# Antibody substitutions against a Marinicella DUF465 protein

Target, a DUF465 domain-containing protein from Marinicella (possibly a single domain of it): MRLSQSEIVQKIAELENEHHELNEVIEVLINLDNIDELKIKRMKKQKLLIKDMLICFENMLIPDIDA

Starting antibody Fv, heavy and light variable domains: VH: DVQLQESGPGLVKPSQSLSLTCTVTGYSITSKASWNWIRQFPGNELEWMGYIDFDGDIDYNPSLKSRISITRDTSKNQFFLQLNPVTTEDTATYYCARLKLSKQILDYWGQGTLVTVSA VL: DIKMTQSPSLMSASPGEKVTMTCSASSSVNYVYWYQQKPRSSPKPWIYLTSNLASGVPARFSGSGSGTSYSLTISSMEAEDAATYYCQQSKNNRLTFGAGTKLEIK

Backbone model:
Amino acid sequence: MRLSQSEIVQKIAELENEHHELNEVIEVLINLDNIDELKIKRMKKQKLLIKDMLICFENMLIPDIDA
Amino acid sequence: DVQLQESGPGLVKPSQSLSLTCTVTGYSITSKASWNWIRQFPGNELEWMGYIDFDGDIDYNPSLKSRISITRDTSKNQFFLQLNPVTTEDTATYYCARLKLSKQILDYWGQGTLVTVSA
Amino acid sequence: DIKMTQSPSLMSASPGEKVTMTCSASSSVNYVYWYQQKPRSSPKPWIYLTSNLASGVPARFSGSGSGTSYSLTISSMEAEDAATYYCQQSKNNRLTFGAGTKLEIK
């Protein structure tokens, strides 16, 4: 299904928020006496996936032609 | 807004099973959090019972490990407590609560449900 | 398991007094968390990661500590601060709570 430009902007904002929250979670978990290194590895992989999705959606944006 | 609500029977007989449901609204239980059961005894002492997290991973208080089960239903956005068998010492107010992983604090609690274990 | 010992179990303070309560862990922890509970209510998040105020917590509250010794301080007591305060640790993702400090207004 084709997304409108406003839907693409909204999706980018959602992904940026998810990336930010995931960074905060990873930072806190690394600093705990927590032995769940596999979960941290999965979260780092998810963070990379979000960055790839952001690049994809950012490439779908149409620049303002009057600018 | 995030809300948690406990439901289940308020009276349970000794040697039987205690089953509680936590219904979560305003936040997906598969988002980055863990979902905890805490109980408060008549003397106001708090005891953490266990969690199920966003990945479905579980851990329990070692003192309860032989009697406790925590599960979830992601399609209903609910998680559950089962404690079997119970004694009168299990009489307490039972809370469900969200642990926000980025802050590591139990930030949303249900209102609590009193469970009395009595013959 | 790590035992959390709160002191004192009961204290009173007049409006405007500085209040300090303590929380000791039986072995070293990275962070301590504090909850406020009033009668007939669920505990509320109060201080997280030792020193950060939860949303809506007045600036007169502070938390400090490291290792095994932690404290919650109220710089100037207000009537609405009368409550029970619980500390909690979460080392290895297993939570233990202190027995609480009940704070009353004089």

The site is a largely helical surface, where target Leu22, Val25, Val28, Leu29 and Met43 offer hydrophobic area between acidic Glu21 and Glu24 and basic Lys39 and Arg42. A target loop adds Leu32, Asp33 and Asn34. The heavy chain initially covers the helices and reaches target Leu32, while the light chain meets the loop.

Numbering runs sequentially along each chain, not by an antibody scheme. Every structure and binding outcome here comes from computation rather than experiment. Each trial is compared with the working design, the best so far.

## Trial 1: heavy Ser102Leu

Heavy Ser102, in CDR-H3, rests against target Glu24 and Val25. With leucine there, the design ranks worse and is set aside. The variant cannot be placed reliably on the target, but a larger, nonpolar side chain may fit poorly beside the glutamate.

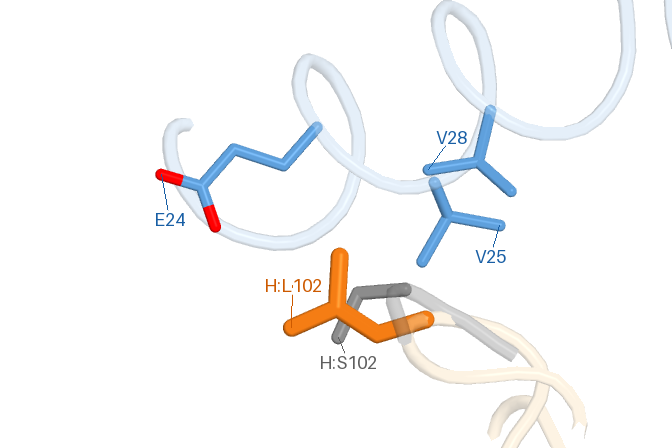
Heavy Ser102Leu near target Glu24, Val25 and Val28, with the old side chain gray, the new one orange and target residues blue. The close-ups each come from a single predicted structure, whose polar contacts are dashed; only those that persist from model to model count as bonds in the text.

## Trial 2: light Tyr31Thr

Light Tyr31, in CDR-L1, lies against target Leu32. Threonine is predicted to be tolerated, without enough benefit to keep. It still touches that leucine, although light Asn93 loses its hydrogen bond to target Asn34. The contact apparently needs no aromatic ring.

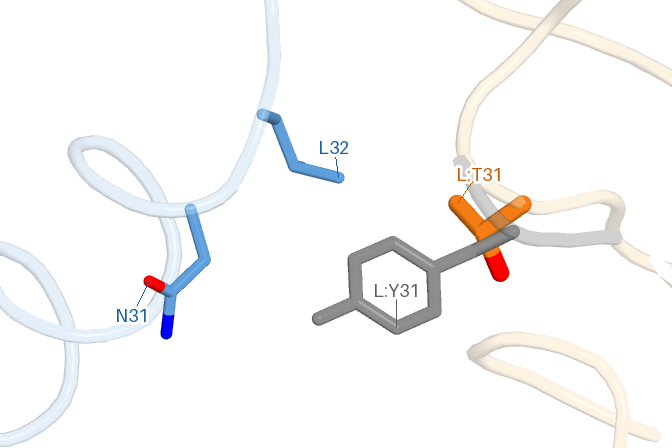
Light Tyr31Thr beside target Asn31 and Leu32.

## Trial 3: light Asn30Val

Light Asn30, also in CDR-L1, contacts target Asp33. The valine variant ranks about the same, so asparagine stays. Its binding geometry is uncertain, leaving no contacts to explain the result.

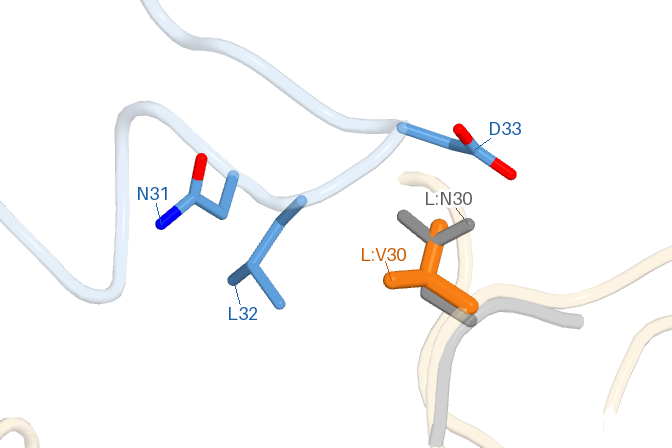
Light Asn30Val with target Asn31, Leu32 and Asp33.

## Trial 4: heavy Lys32Leu

Heavy Lys32, in CDR-H1, touches target Leu22 and Met43 and hydrogen-bonds to target Gln46. The substitution is expected to enhance affinity and enters the working design. Leucine gives up the hydrogen bond and the methionine contact, settling against target Glu21, Leu22 and Val25. This largely hydrophobic patch probably suits a nonpolar side chain better than a charge that is costly to strip of water.

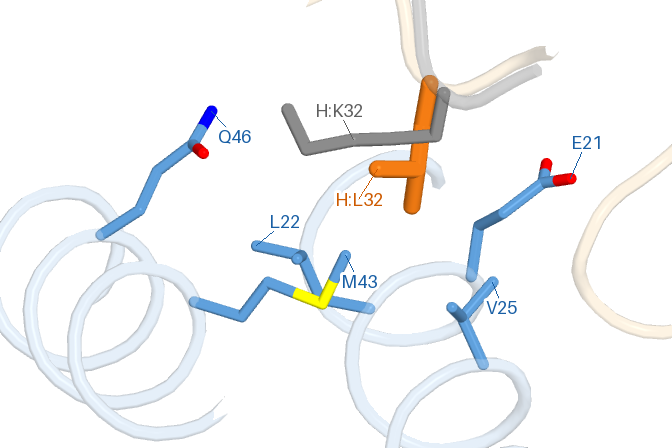
Heavy Lys32Leu among target Glu21, Leu22, Val25, Met43 and Gln46.

## Trial 5: heavy Trp35Asn

Heavy Trp35, in CDR-H1, makes no consistent contact with the target. No real change in affinity is predicted, and tryptophan is retained. Asparagine makes no lasting contact either, which likely explains the indifference but says nothing about folding stability.

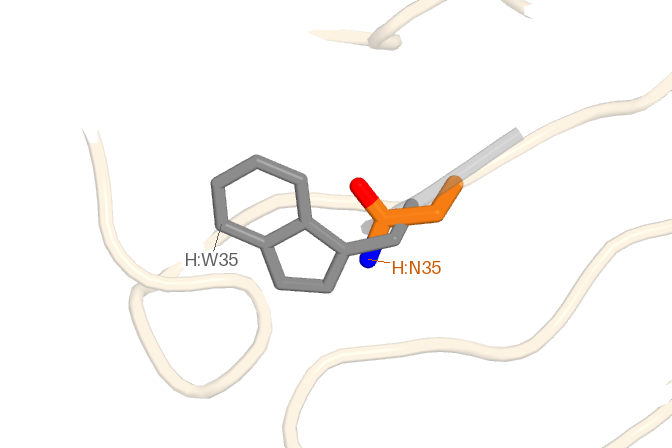
Heavy Trp35Asn, with no target residue near enough to draw.

## Trial 6: heavy Leu32Arg, Lys100Glu and Gln104Ser

Heavy Leu32 sits on target Glu21, Leu22 and Val25. In CDR-H3, heavy Lys100 forms a salt bridge with target Glu21, and heavy Gln104 touches target Val28 and Leu32. Together the substitutions bring a large predicted loss and are discarded. No dependable pose emerges. Charge on the hydrophobic patch, an acid facing an acid and a shortened side chain could each contribute.

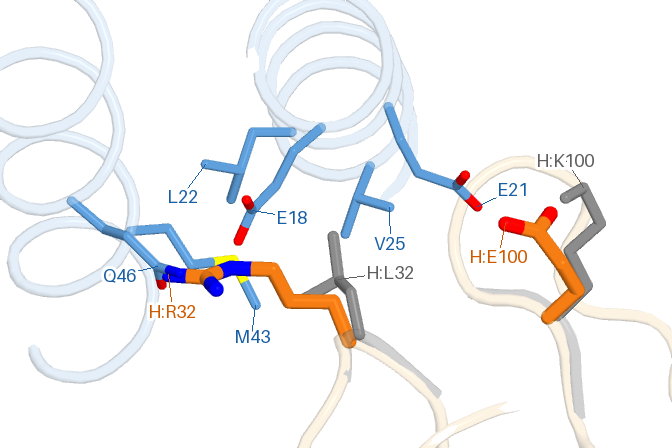
Heavy Leu32Arg and Lys100Glu, overlaid on the earlier design's pose, near target Glu18, Glu21, Leu22 and Val25.

## Trial 7: heavy Lys100Glu, light Ser90Asn and light Asn93Tyr

Heavy Lys100 pairs with target Glu21. In CDR-L3, light Ser90 has no stable target contact and light Asn93 only grazes target Asn34. This combination ranks worse and is dropped. Its placement is unresolved. Repulsion from target Glu21 is a plausible factor shared with trial 6, though neither trial isolates the charge reversal.

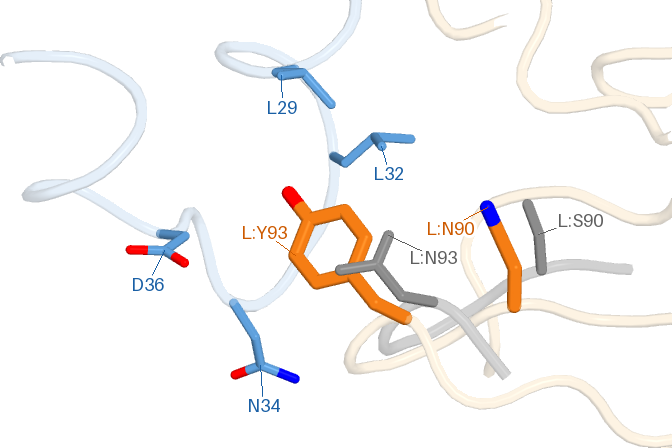
Light Asn93Tyr and Ser90Asn near target Leu29, Leu32, Asn34 and Asp36.

## Trial 8: heavy Gln104Val

Heavy Gln104 lies across target Val28 and Leu32. Valine is expected to reduce affinity, so glutamine remains. With no trustworthy model of the complex, the cause is open. Hydrophobic neighbours alone evidently do not justify a hydrophobic replacement, and branching near the backbone may disturb the loop.

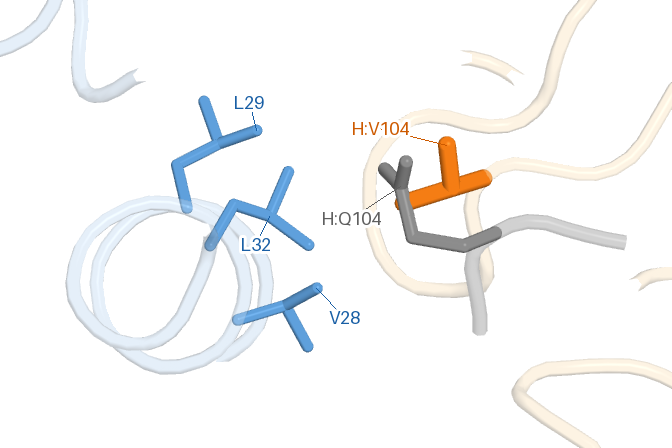
Heavy Gln104Val beside target Val28, Leu29 and Leu32.

## Trial 9: heavy Ser102Phe

Heavy Ser102 still meets target Glu24 and Val25. Phenylalanine is predicted to be severely damaging and is rejected. The pose is uncertain, as with leucine, but the greater loss would fit a bulkier group crowding the target helix.

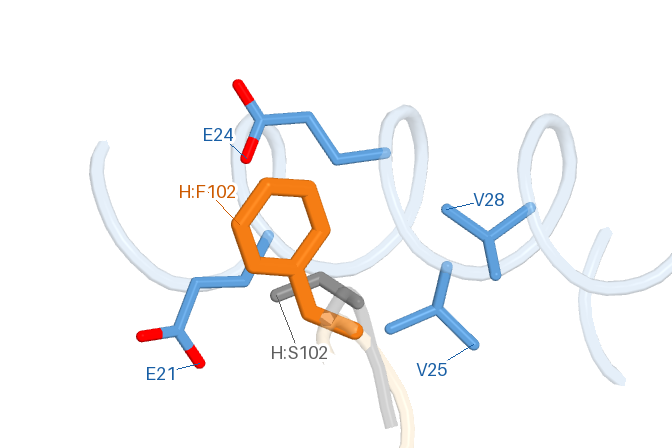
Heavy Ser102Phe with target Glu21, Glu24, Val25 and Val28.

## Trial 10: light Tyr31Phe

This substitution removes the hydroxyl from light Tyr31, which leans on target Leu32. The ranking is essentially unchanged, and tyrosine stays. Phenylalanine preserves the contact, while heavy Leu32 loses touch with target Glu21. Together with the threonine result, this suggests that quite different side chains can cover the target leucine.

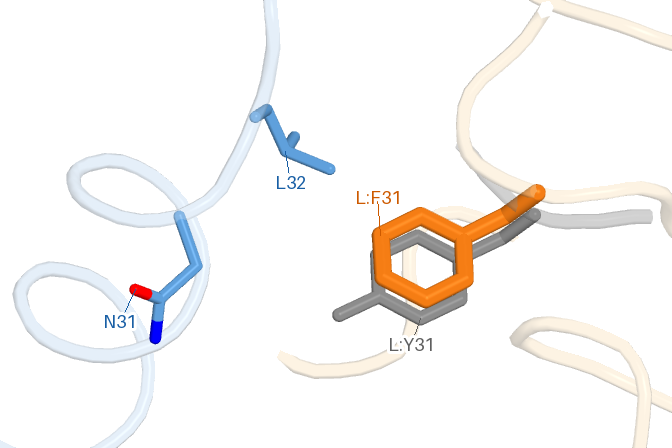
Light Tyr31Phe next to target Asn31 and Leu32.

## Trial 11: light Asn30Lys

In the working design, light Asn30 hydrogen-bonds to target Asp33 and to the backbone of target Asn31. Lysine gives a predicted gain and is carried forward. It keeps the bond to that backbone and lies along target Asn31 and Leu32, while light Asn92 gains a hydrogen bond to target Asn34. A long side chain with a polar tip probably helps by both covering the loop and bonding to it. No salt bridge from this lysine to target Asp33 appears.

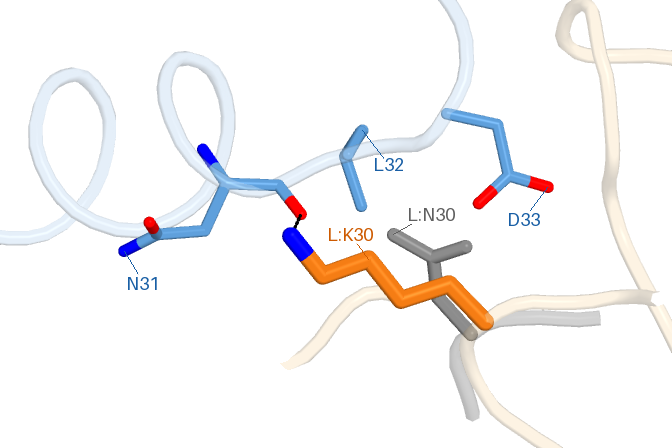
Light Asn30Lys alongside target Asn31, Leu32 and Asp33.

## Trial 12: heavy Asp53Trp, Asp55Glu and Gln104Asn

In CDR-H2, heavy Asp53 forms a salt bridge with target Lys39, and heavy Asp55 with target Lys39 and Arg42. Heavy Gln104 touches target Val28 and Leu32. The set is predicted to be advantageous, and all three join the working design.

Heavy Trp53 spreads over target Leu29, Lys39 and Met43. Heavy Glu55 lies against target Arg42 and keeps that salt bridge, while heavy Asn104 retains only target Leu32. Heavy Asp57 now nestles against target Lys39, but heavy Ser102 loses target Val25 and light Lys30 loses target Leu32. Covering hydrophobic surface while neighbouring acids still engage the basic residues may explain the gain, though no substitution can be credited alone.

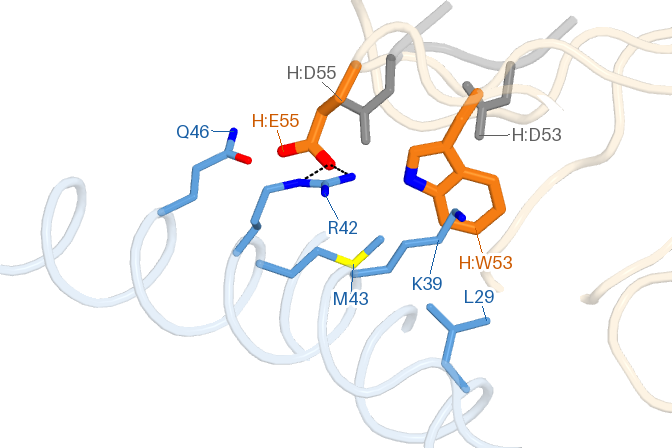
Heavy Asp53Trp and Asp55Glu with target Leu29, Lys39, Arg42, Met43 and Gln46.

## Trial 13: heavy Ser102Gly

Heavy Ser102 now contacts only target Glu24. The glycine variant ranks far worse and is not kept. It has no well-defined pose. Since both enlarging and removing the side chain are unfavorable, serine may provide a close, polar fit while restraining the loop more than glycine can.

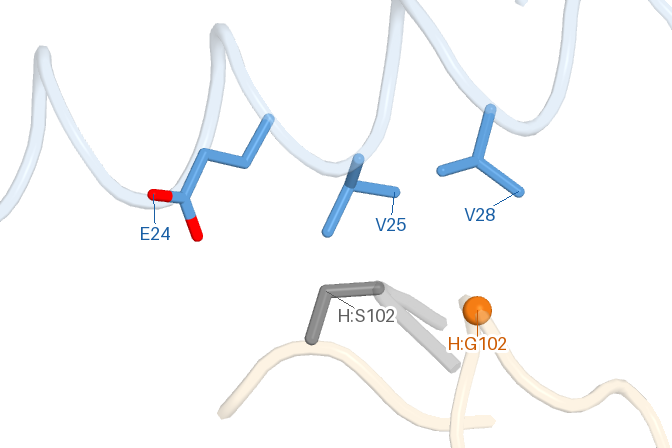
Heavy Ser102Gly near target Glu24, Val25 and Val28.

## Trial 14: light Asn92Gly

Light Asn92, in CDR-L3, rests on target Asn34. Predicted affinity holds roughly level, and the working design stands. Glycine merely brushes target Asp33 and Asn34, suggesting that the asparagine's contact contributes little.

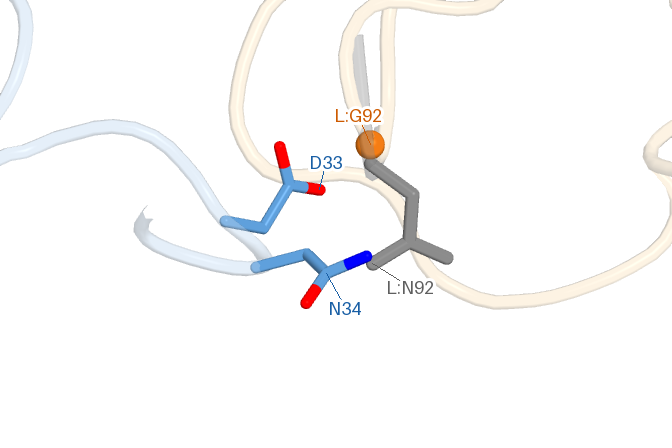
Light Asn92Gly beside target Asp33 and Asn34.

## Trial 15: heavy Phe54Trp, Leu101Asn and Asn104Met

Heavy Phe54, in CDR-H2, touches target Met43, while heavy Leu101 and Asn104, in CDR-H3, meet target Val25 and Leu32 respectively. A large predicted loss follows, and none is adopted.

Heavy Trp54 and Asn101 keep the same partners, but heavy Met104 only skims target Val28, Leu29 and Leu32. Heavy Glu55 no longer lies against target Arg42, and light Lys30 loses a backbone hydrogen bond with target Asp33. Salt bridges gained from heavy Asp59 to target Lys39 and heavy Lys100 to target Glu21 do not compensate. A polar amide on target Val25 and looser packing are possible causes, inseparable here.

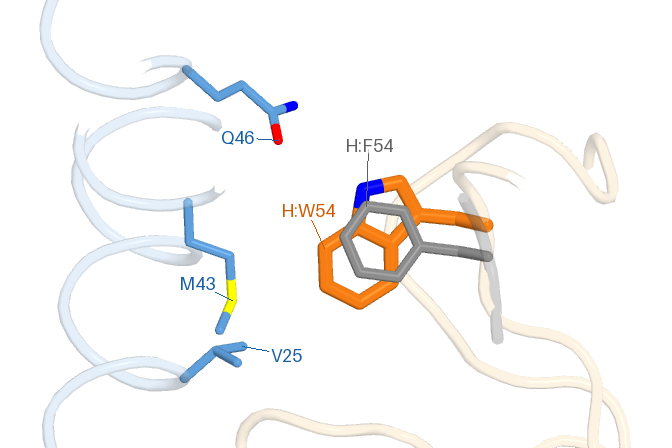
Heavy Phe54Trp near target Val25, Met43 and Gln46.

## Trial 16: heavy Leu32Arg, Trp53Asp and Glu55Asp

Heavy Leu32 contacts target Glu21 and Leu22, heavy Trp53 covers target Leu29, Lys39 and Met43, and heavy Glu55 pairs with target Arg42. These substitutions are expected to reduce affinity and are left behind.

Heavy Arg32 touches target Leu22, forms a salt bridge with target Glu18 and hydrogen-bonds to target Gln46. Both restored aspartates pair with target Lys39, and heavy Asp55 also with target Arg42. Heavy Asp57, however, loses its bridge to target Arg42 and approaches the like charge of target Asp36. The new ion pairs, competing with water, seem a poor exchange for hydrophobic coverage.

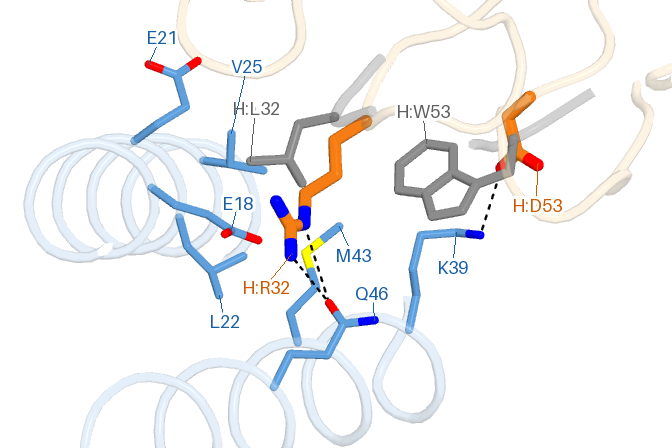
Heavy Leu32Arg and Trp53Asp among target Glu18, Leu22, Lys39, Met43 and Gln46.

## Trial 17: heavy Trp53Asp, light Lys30Asn and light Asn92Gly

Heavy Trp53 spans target Leu29, Lys39 and Met43. Light Lys30 hydrogen-bonds with target Asn31 and Asp33 through backbone atoms, and light Asn92 touches target Asn34. The variant ranks worse, leaving the working design intact.

Heavy Asp53 pairs with target Lys39 but leaves the tryptophan's hydrophobic partners. Light Asn30 keeps the bond to the target Asn31 backbone, and light Gly92 makes only glancing contact. Because the glycine alone was neutral, the two reversions are the likelier causes.

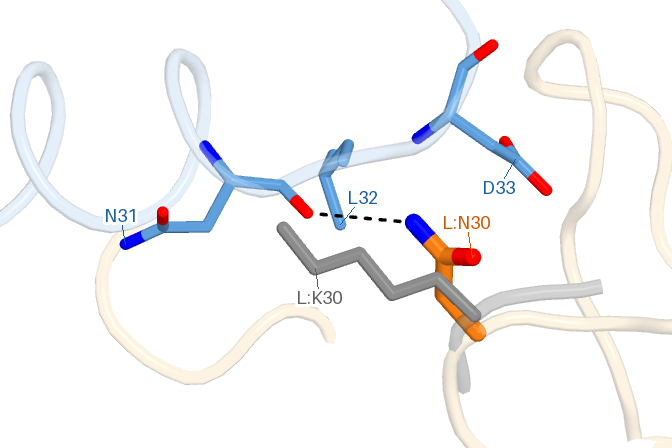
Light Lys30Asn with target Asn31, Leu32 and Asp33.

## Trial 18: heavy Leu32Gly, Leu101Ala and Ser102Thr

Heavy Leu32 meets target Glu21 and Leu22, heavy Leu101 meets target Val25, and heavy Ser102 meets target Glu24. The combination is predicted to be highly damaging and is rejected. No reliable arrangement is found. Trimming both leucines probably removes useful hydrophobic surface, and threonine's extra methyl may also fit poorly.

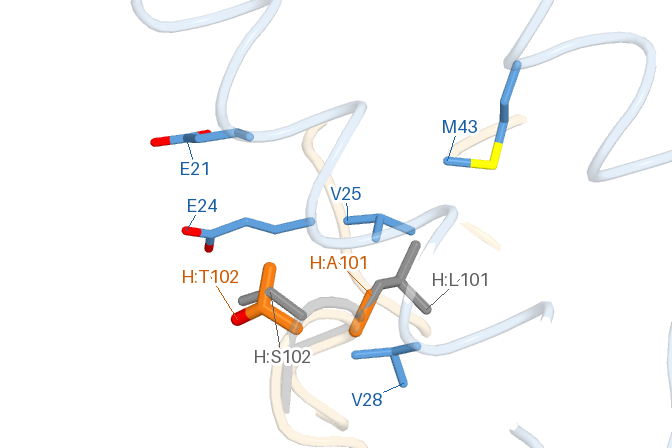
Heavy Ser102Thr and Leu101Ala near target Glu21, Glu24, Val25, Val28 and Met43.

## The resulting design

The best design overall comes from trial 12: VH: DVQLQESGPGLVKPSQSLSLTCTVTGYSITSLASWNWIRQFPGNELEWMGYIWFEGDIDYNPSLKSRISITRDTSKNQFFLQLNPVTTEDTATYYCARLKLSKNILDYWGQGTLVTVSA VL: DIKMTQSPSLMSASPGEKVTMTCSASSSVKYVYWYQQKPRSSPKPWIYLTSNLASGVPARFSGSGSGTSYSLTISSMEAEDAATYYCQQSKNNRLTFGAGTKLEIK

It carries heavy Lys32Leu, Asp53Trp, Asp55Glu and Gln104Asn, plus light Asn30Lys. It ranks far better than the start, with moderate confidence in its predicted interface.

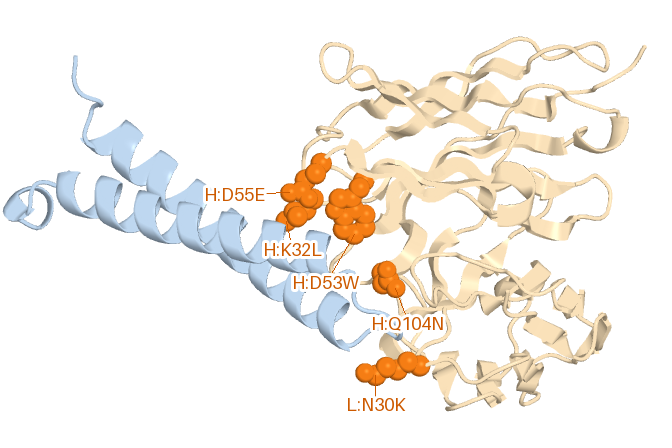
The final complex, with the target pale blue, the binder pale orange and side chains that differ from the start as orange spheres.

## What this target wants from a binder

The predictions favor hydrophobic coverage of the helices: heavy Leu32 on target Leu22, heavy Leu101 on target Val25, and heavy Trp53 and Phe54 around target Met43, with the tryptophan reaching target Leu29. Of these, only heavy Leu32 is tested alone. Beside them, acidic heavy Glu55 and Asp57 complement target Arg42 and Lys39.

Heavy position 102 is best left as serine against target Glu24, and heavy position 104 fares best in designs with an amide near target Leu32. At the target loop, the predictions favor lysine at light position 30, while light positions 31 and 92 accept the alternatives tried.

They argue against bulk or glycine at heavy 102 and valine at heavy 104. On evidence from combined substitutions, they also discourage an acid at heavy 100 and shrinking the interface leucines. Above all, trading hydrophobic coverage at heavy 32 and 53 for salt bridges is expected to weaken binding.